Scientist: The target is a Sel1 repeat-containing family protein from Salmonella enterica I: MNHSITSHPCDNVSLAQLTELAQSGNSEAQYILGRLYNDERIDGSEEDKLSFYWLQQAAEQGHCEAQYWLGLRYKDTPTGHER

The starting antibody Fv, numbered sequentially along its heavy (H:) and light (L:) chains, is: VH: EVQLQESGPSLVKPSQTLSLTCSVTGDSISRYKWSWIRKFPGNKLEYMGYIKSRERIYYHPSLKSRISITRDTSKNQYYLQLNSVTTEDTATYYCARGYGAYWGQGTSVTVSS VL: DIVLTQSPATLSVTPGDSVSLSCRASQSVDHSLHWYQQKSHESPRLLIKYALVYESGIPSRFSGSGSGTDFTLSINSVETEDFGMYFCQQVFDNGYTFGGGTKLEIK

In silico complex, binder last:
């Protein structure tokens, strides 16, 4: 369950593989997946909710970049997500 | 399938305003952020800015005083206006979804007397 | 401002060669680095997101690696359709800055 997203630096991952790593608790994968969902959708979408969820999972594990991006999300989102 | 198409003049005189339109099909423009990106002669890309909503607009700091990005959701179009152009604004202009997930075909704009 | 430096500026290779393209950031961008291909007379095409997440439909000979400041796009066994420009882009901040590009050309 402790797969590192960088354990194979020449290997790429698909979105499906990234999602599996995130579901297994890999905080870096959770952060990247949260960023991926944020980049393309507007506030209030299903993808926006998934972005918030995965960033929060990473942040709760102490992921510093995820904590930073969650802060930006609250500042940038008109409707916001209650914590 | 998302498709983007740029339209507008291919030649603009210095000091005039460059106005371009991006027409989007296959997605509602209201559901994503939409960008303008340009490629200069010599193959340098510059991210110009995006529009996410009426109140959520980003402009590259070097362009902030002369750029405007707007949209019309009823036409599923968004627009670039670049004021006070110089020959240094000669480039191929692209519309794109987000940071660059999908790109239009690009439109070549020459700024010349 | 985040500056991305791509090297080399030009790579001249024979089809079948394997190559690596470098992108270096002036400050850490964690994994927030994308790779694009632009062939002659075409629009840029997204290849790799977040240093290592590949887009659907991208040939398996393309791969990305790196984090922080040093990133690599690798092409295993270059094919004739691979020649063109390659750009990196940071999405760490809202600047979405591109690197200067690497031209991959036939020797």
């Amino acid at each position: 369950m402790n797969h590192s997203i960088t354990s194979h630096p020449c290997d790429n991952v698909s979105l499906a593989q990234l999602t599996e790593l995130a579901q297994s608790g890999n905080s870096e994968a959770q952060y990247i997946l949260g960023r991926l969902y944020n980049d393309e959708r507007i506030d209030g979408s299903e993808e926006d909710k998934l972005s918030f969820y995965w960033l929060q999972q990473a942040a709760e594990q102490g992921h510093c970049e995820a904590q930073y991006w969650l802060g930006l999300r609250y500042k940038d989102t008109p409707t916001g997500h209650e914590r | 399938e998302v498709q983007l198409q740029e339209s507008g003049p291919s030649l603009v005189k210095p000091s005039q305003t460059l106005s371009l339109t991006c027409s989007v099909t296959g997605d509602s423009i209201s559901r994503y952020k939409w960008s303008w990106i340009r490629k200069f002669p010599g193959n340098k890309l510059e991210y110009m800015g995006y529009i996410k909503s009426r109140e959520r607009i980003y402009y590259h700091p070097s362009l902030k005083s002369r750029i405007s990005i707007t949209r019309d959701t009823s036409k599923n179009q968004y627009y670039l206006q670049l004021n006070s152009v110089t020959t240094e604004d000669t480039a191929t202009y692209y519309c794109a979804r987000g940071y660059g997930a999908y790109w239009g075909q690009g439109t070549s704009v020459t700024v010349s007397s | 401002d985040i500056v991305l430096t791509q090297s080399p500026a030009t790579l001249s290779v024979t089809p079948g060669d394997s190559v690596s393209l470098s992108c270096r950031a002036s400050q850490s961008v964690d994994h927030s680095l994308h790779w694009y291909q632009q062939k002659s007379h075409e629009s840029p095409r997204l290849l790799i997101k977040y240093a290592l997440v590949y887009e659907s439909g991208i040939p398996s000979r393309f791969s990305g690696s790196g984090s922080g400041t040093d990133f690599t796009l690798s092409i295993n066994s270059v094919e004739t359709e691979d020649f063109g420009m390659y750009f990196c882009q940071q999405v760490f901040d809202n600047g979405y800055t591109f690197g200067g590009g690497t031209k991959l050309e036939i020797k």

Colleague: All structures and binding effects here are model predictions, so experiments could show something different.

Scientist: What does H:G98Y + L:L52I do?

Colleague: It is expected to help, and becomes the reference. H:Tyr98 brushes target Asp39 and Glu40, where glycine had no steady contact. L:Ile52 keeps the backbone hydrogen bond with target Val13 but moves its packing from that residue to Cys10 and Ile32. Either edit could be responsible.

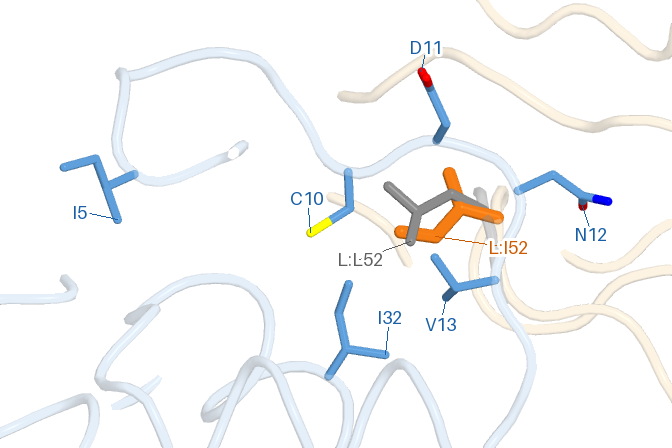
L:L52I near target Cys10, Val13 and Ile32, with the old side chain gray, the new one orange and the target blue. Here and below, any dashes link polar atoms that lie close in one sampled model; the discussion ignores those that don't recur across predictions.

Scientist: What about L:Y50F + L:I52L?

Colleague: This pair is expected to hurt, so the reference stays. L:Phe50 still lies against target Ile32, Arg35 and Leu36, but without a hydroxyl it loses the hydrogen bond to Asp39, a plausible cost. L:Leu52 trades target Cys10 and Ile32 for Ile5 and Val13, and the binder shifts.

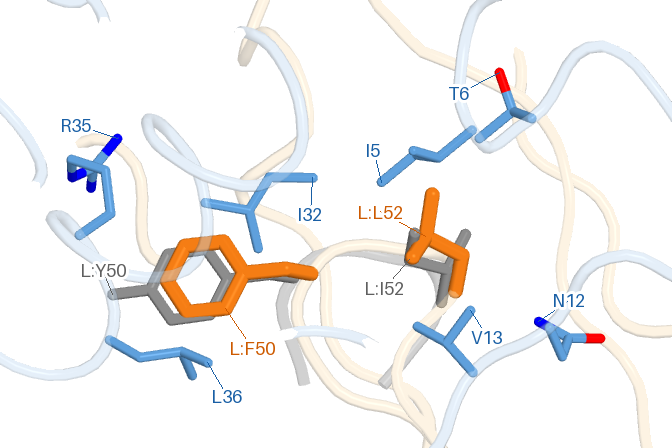
L:I52L and L:Y50F beside target Val13, Ile32, Arg35 and Leu36.

Scientist: And H:Y98K + L:Y50S?

Colleague: That is also expected to hurt. H:Lys98 and L:Lys49 gain salt bridges to target Glu40 in a shifted pose, but L:Ser50 only grazes Leu36. The new charge pairs apparently cannot replace the tyrosine's broad packing and its bond to Asp39.

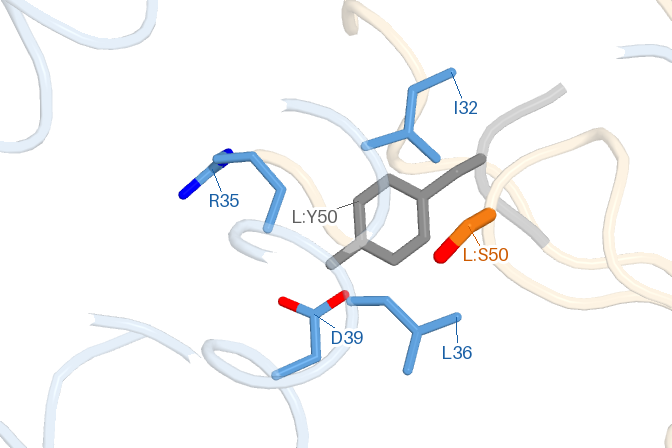
L:Y50S facing target Ile32, Arg35, Leu36 and Asp39.

Scientist: How does H:E55G + L:Y54W + L:N94L fare?

Colleague: Little change is expected, and the reference stands. H:55 has no steady contact either way. L:Trp54, in CDR-L2, keeps the hold on target Asn12 and Val13 but leaves Ser14. L:Leu94 loses target Glu82 while H:Ile57 picks up Arg83, so gains and losses may cancel.

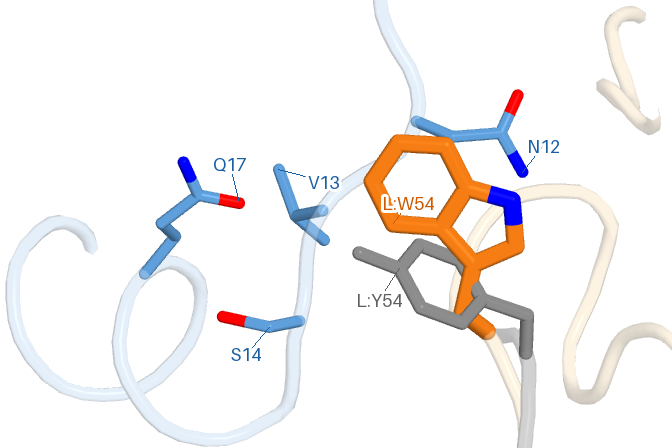
L:Y54W alongside target Asn12, Val13 and Ser14.

Scientist: What happens with L:D30S + L:Y54F + L:Y96W?

Colleague: The design is expected to hurt binding. L:Ser30 removes a negative charge near target Glu65 but loses the hydrogen bond and packing with Tyr31. L:Phe54 keeps the backbone bond with target Val13, yet packs only against Asn12. L:Trp96 loses a faint touch on target Glu82. Thinner packing may be the cost.

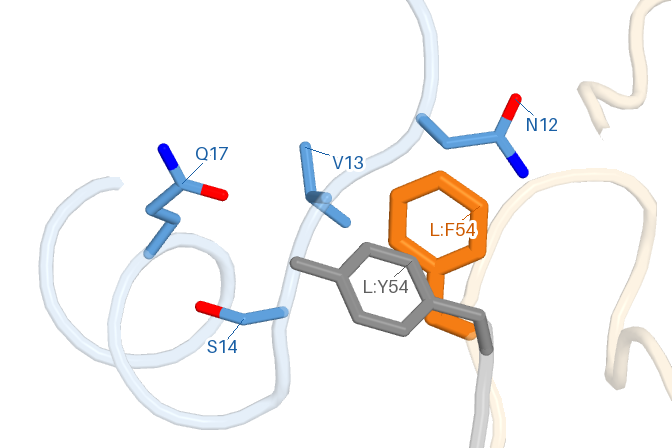
L:Y54F next to target Asn12, Val13 and Ser14.

Scientist: And H:Y58W + L:D30L + L:Y54H?

Colleague: Together they are expected to hurt badly. L:His54 retains only packing on target Asn12, losing even the backbone bond with Val13, which may loosen CDR-L2's grip on that loop. L:Leu30 exchanges target Tyr31 for Glu65, and H:Trp58 loses a marginal contact with Glu82.

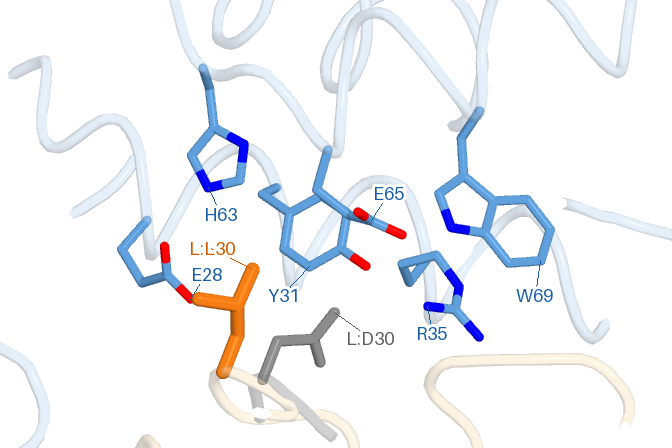
L:D30L near target Tyr31 and Glu65.

Scientist: What comes of H:Y99S + L:Y54W + L:F92N?

Colleague: This set is expected to help, and becomes the reference. H:Ser99 hydrogen-bonds to target Glu40, where tyrosine engaged Asp39. As the binder shifts, H:Lys33 reaches target Asn38 and Asp39, and H:Lys52 pairs with Asp43. L:Trp54 holds target Asn12 and Val13, while L:Asn92, like the phenylalanine, makes only glancing contacts. The heavy chain may sit better, though no edit is isolated.

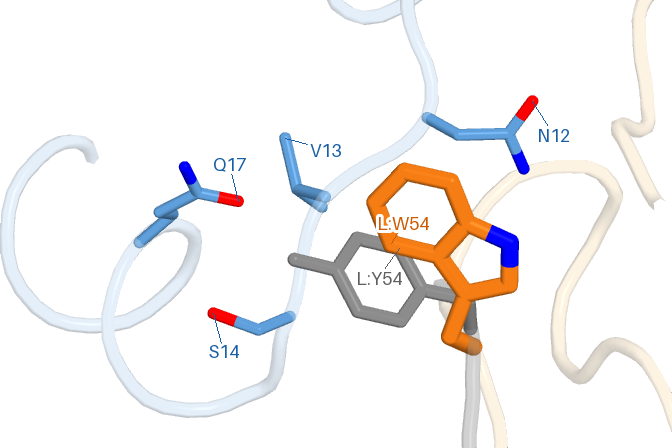
L:Y54W beside target Asn12, Val13 and Ser14.

Scientist: How about H:Y98Q + L:Y50A + L:I52D?

Colleague: They are expected to hurt severely. L:Ala50 reaches only target Leu36, giving up Ile32, Arg35 and the Asp39 bond. H:Gln98 merely skims Asp39, where tyrosine packed. L:Asp52 keeps the backbone bonds, but a charge probably sits poorly near the target's nonpolar Val13 and Ile32.

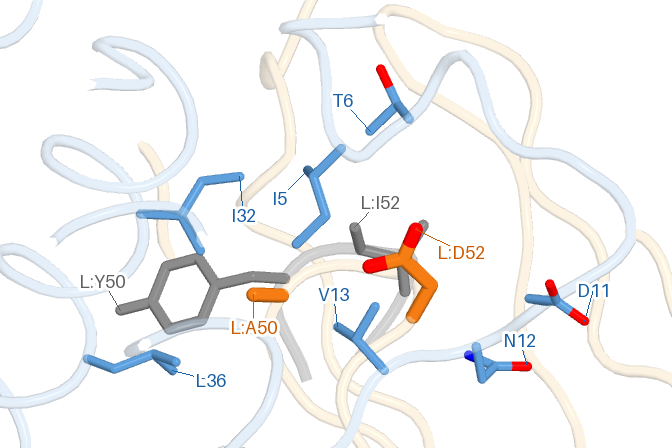
L:I52D and L:Y50A near target Asn12, Val13, Ile32 and Leu36.

Scientist: What does L:D30S + L:V91T do?

Colleague: It is expected to make little difference, so it isn't kept. L:Ser30 loses the bond to target Tyr31 but removes the like charge near Glu65, perhaps an even trade. L:Thr91 bonds to target Arg35 through its backbone, just as valine does.

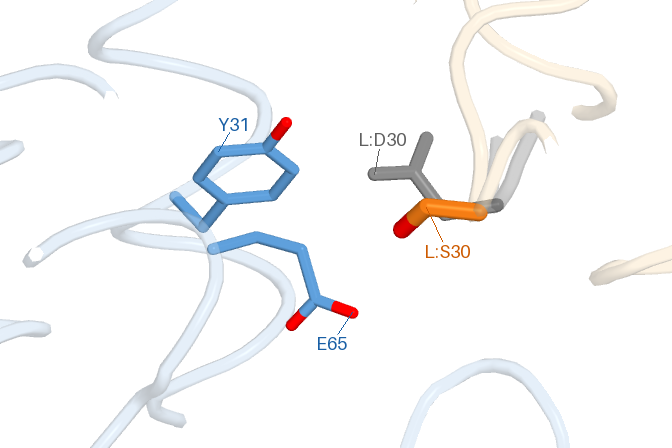
L:D30S with target Tyr31 and Glu65.

Scientist: And H:Y32Q + H:K52V + L:I52T?

Colleague: These are expected to hurt. H:Val52 packs against target Ile42 but cannot keep lysine's salt bridges to Asp43 and Asp76, and H:Arg56 loses Asp76 too. H:Gln32 replaces packing on target Glu40 with a bond to its backbone, and L:Thr52 loses the Asn12 bond. Leaving the acidic patch less well paired may contribute.

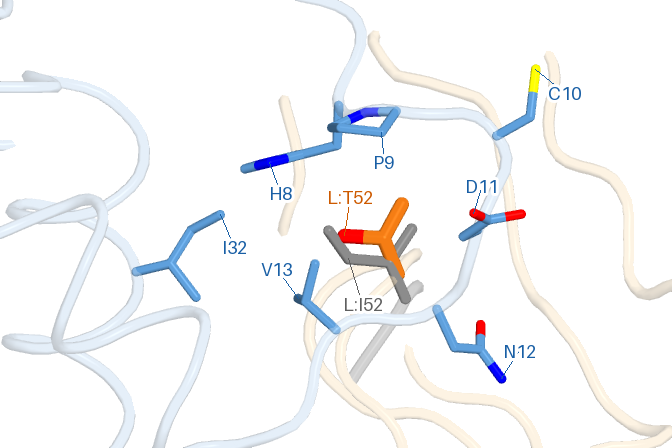
L:I52T beside target Asn12, Val13 and Ile32.

Scientist: What about L:I52L + L:V91N?

Colleague: No real change is expected, and the reference holds. L:Leu52 keeps both backbone bonds and packs on target Ile32. L:Asn91 adds a bond to target Asp39, while H:Lys52 loses Asp76. Leucine seems tolerable, which points toward L:Y50F as the earlier pair's problem, although the background differs.

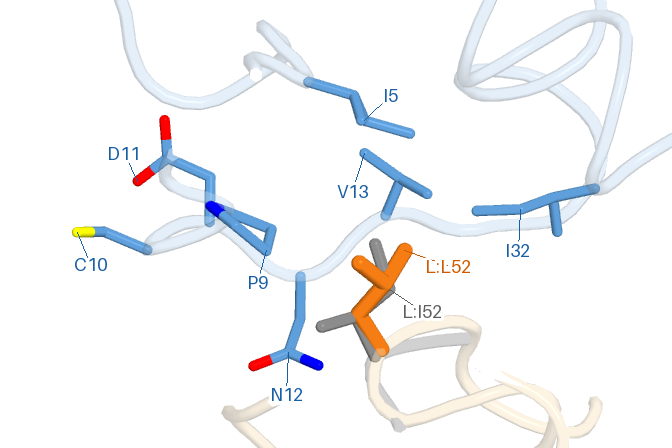
L:I52L near target Asn12, Val13 and Ile32.

Scientist: How does H:K33N + L:H31S + L:D93N turn out?

Colleague: It is expected to help, and becomes the reference. L:Ser31 gives up histidine's packing but hydrogen-bonds to target His8 as well as Glu28. H:Asn33 bonds to the backbone of target Arg41 instead of Asn38. H:Arg54 takes over target Asp43 from H:Lys52, which also loses Asp76, and H:Ser53 meets Ile42. L:93 has no steady contact before or after. Shorter polar side chains may fit better here, but the credit cannot be divided.

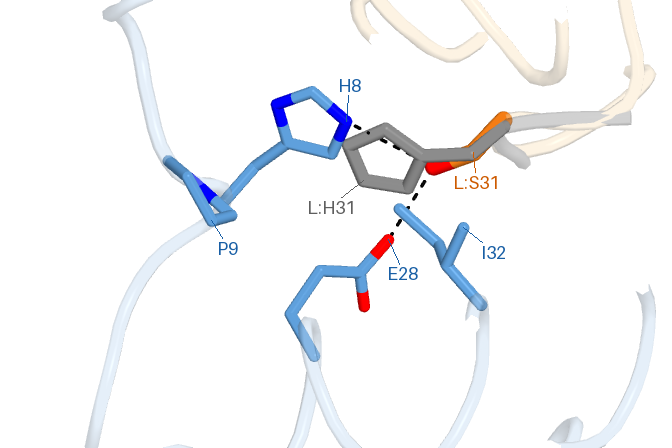
L:H31S near target His8, Glu28 and Ile32.

Scientist: And H:Y32V + H:R54E + L:I52K?

Colleague: The combination is expected to hurt. H:Glu54 loses the salt bridge to target Asp43, which a negative charge would tend to repel. L:Lys52 keeps its backbone bonds but loses nonpolar packing on target Pro9 and Ile32. Both are plausible costs, while H:32 stays marginal.

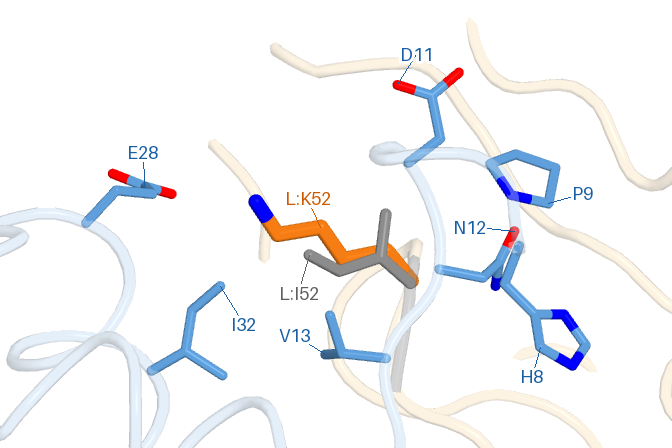
L:I52K among target Pro9, Asn12, Val13 and Ile32.

Scientist: What follows from L:S32D + L:Y50G?

Colleague: They are expected to hurt a great deal. L:Asp32 turns serine's hydrogen bond with target Arg35 into a salt bridge and engages Tyr31, but brings a like charge near Glu65. L:Gly50 loses the Asp39 bond and nearly all the tyrosine's packing, probably leaving that helix face uncovered.

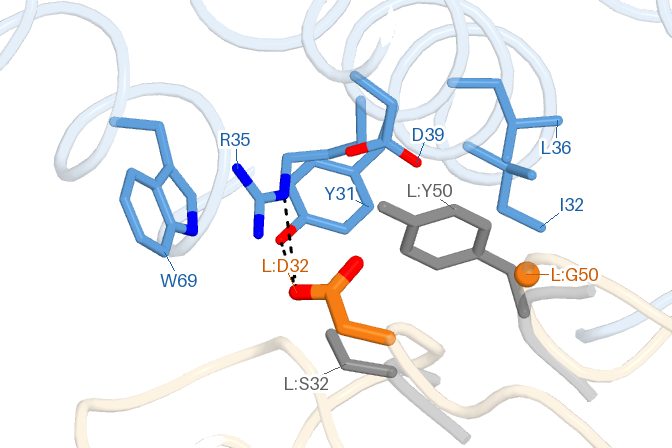
L:S32D and L:Y50G facing target Tyr31, Ile32, Arg35, Leu36 and Asp39.

Scientist: What about H:Y98Q + L:Y50I + L:W54T?

Colleague: This design is expected to hurt greatly. L:Ile50 preserves the packing but cannot bond to target Asp39, and H:Gln98 loses that residue too. L:Thr54 lets go of target Asn12 and Val13. The binder shifts, and H:Asn33 and H:Arg54 lose their partners, suggesting the aromatics help position the whole interface.

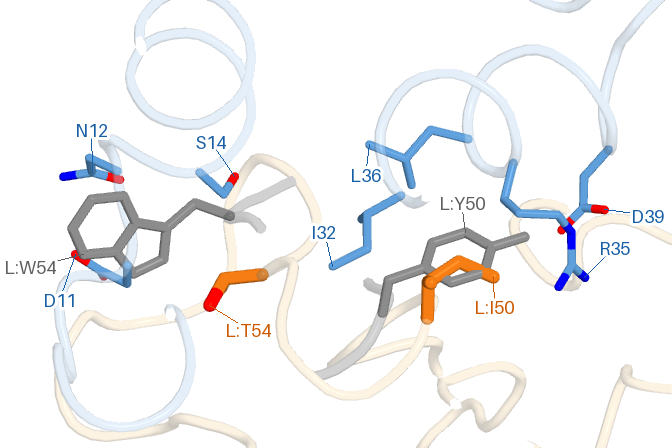
L:Y50I and L:W54T near target Asn12, Ile32, Arg35, Leu36 and Asp39.

Scientist: And H:R54N + H:Y98T + L:D30K?

Colleague: These are expected to hurt heavily, even though L:Lys30 turns a like-charge pairing with target Glu65 into a salt bridge. H:Asn54 swaps the Asp43 salt bridge for a hydrogen bond to target Asp76, H:Thr98 loses Asp39, and H:Asn33 loses Arg41. The heavy-chain losses probably outweigh the gain.

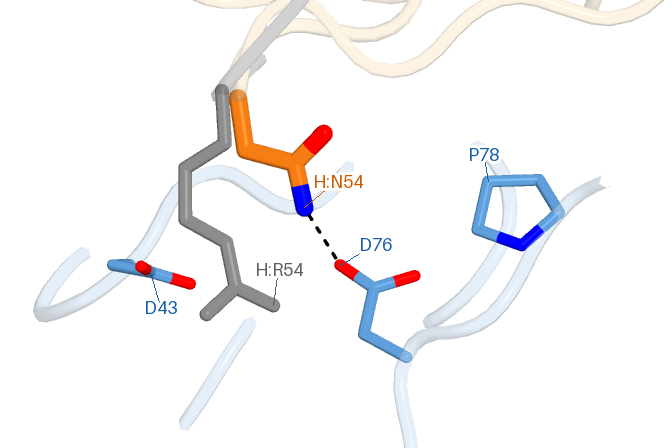
H:R54N near target Asp43, Asp76 and Pro78.

Scientist: Which design comes out best overall?

Colleague: The one carrying H:K33N + H:G98Y + H:Y99S + L:H31S + L:L52I + L:Y54W + L:F92N + L:D93N. It is expected to bind far better than the start, with a confidently predicted interface: VH: EVQLQESGPSLVKPSQTLSLTCSVTGDSISRYNWSWIRKFPGNKLEYMGYIKSRERIYYHPSLKSRISITRDTSKNQYYLQLNSVTTEDTATYYCARYSGAYWGQGTSVTVSS VL: DIVLTQSPATLSVTPGDSVSLSCRASQSVDSSLHWYQQKSHESPRLLIKYAIVWESGIPSRFSGSGSGTDFTLSINSVETEDFGMYFCQQVNNNGYTFGGGTKLEIK

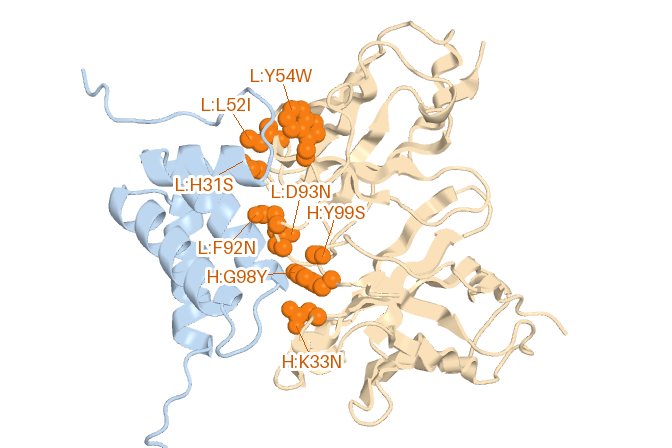
The final complex, with the target pale blue, the binder pale orange and side chains that differ from the start as orange spheres.

Scientist: What does this target want from a binder?

Colleague: The predictions favor tyrosine at L:50, covering target Ile32, Arg35 and Leu36 while bonding to Asp39. Every design replacing it fares worse, though always alongside other edits. Along the target's Asn12–Val13 loop, they favor backbone hydrogen bonds supported by isoleucine or leucine at L:52 and tryptophan or tyrosine at L:54.

On the heavy chain, they favor tyrosine at H:98 against target Asp39 and positive charges facing the acids, with H:Arg97 at Glu40 and H:Arg54 at Asp43. Small polar residues suit H:33, H:99 and L:31, bonding respectively to the target's Arg41 backbone, Glu40, and His8 and Glu28. L:91 tolerates several side chains, probably because it binds through its backbone.

The predictions argue against charging L:52, shrinking the key aromatics, or giving up their packing for a new salt bridge.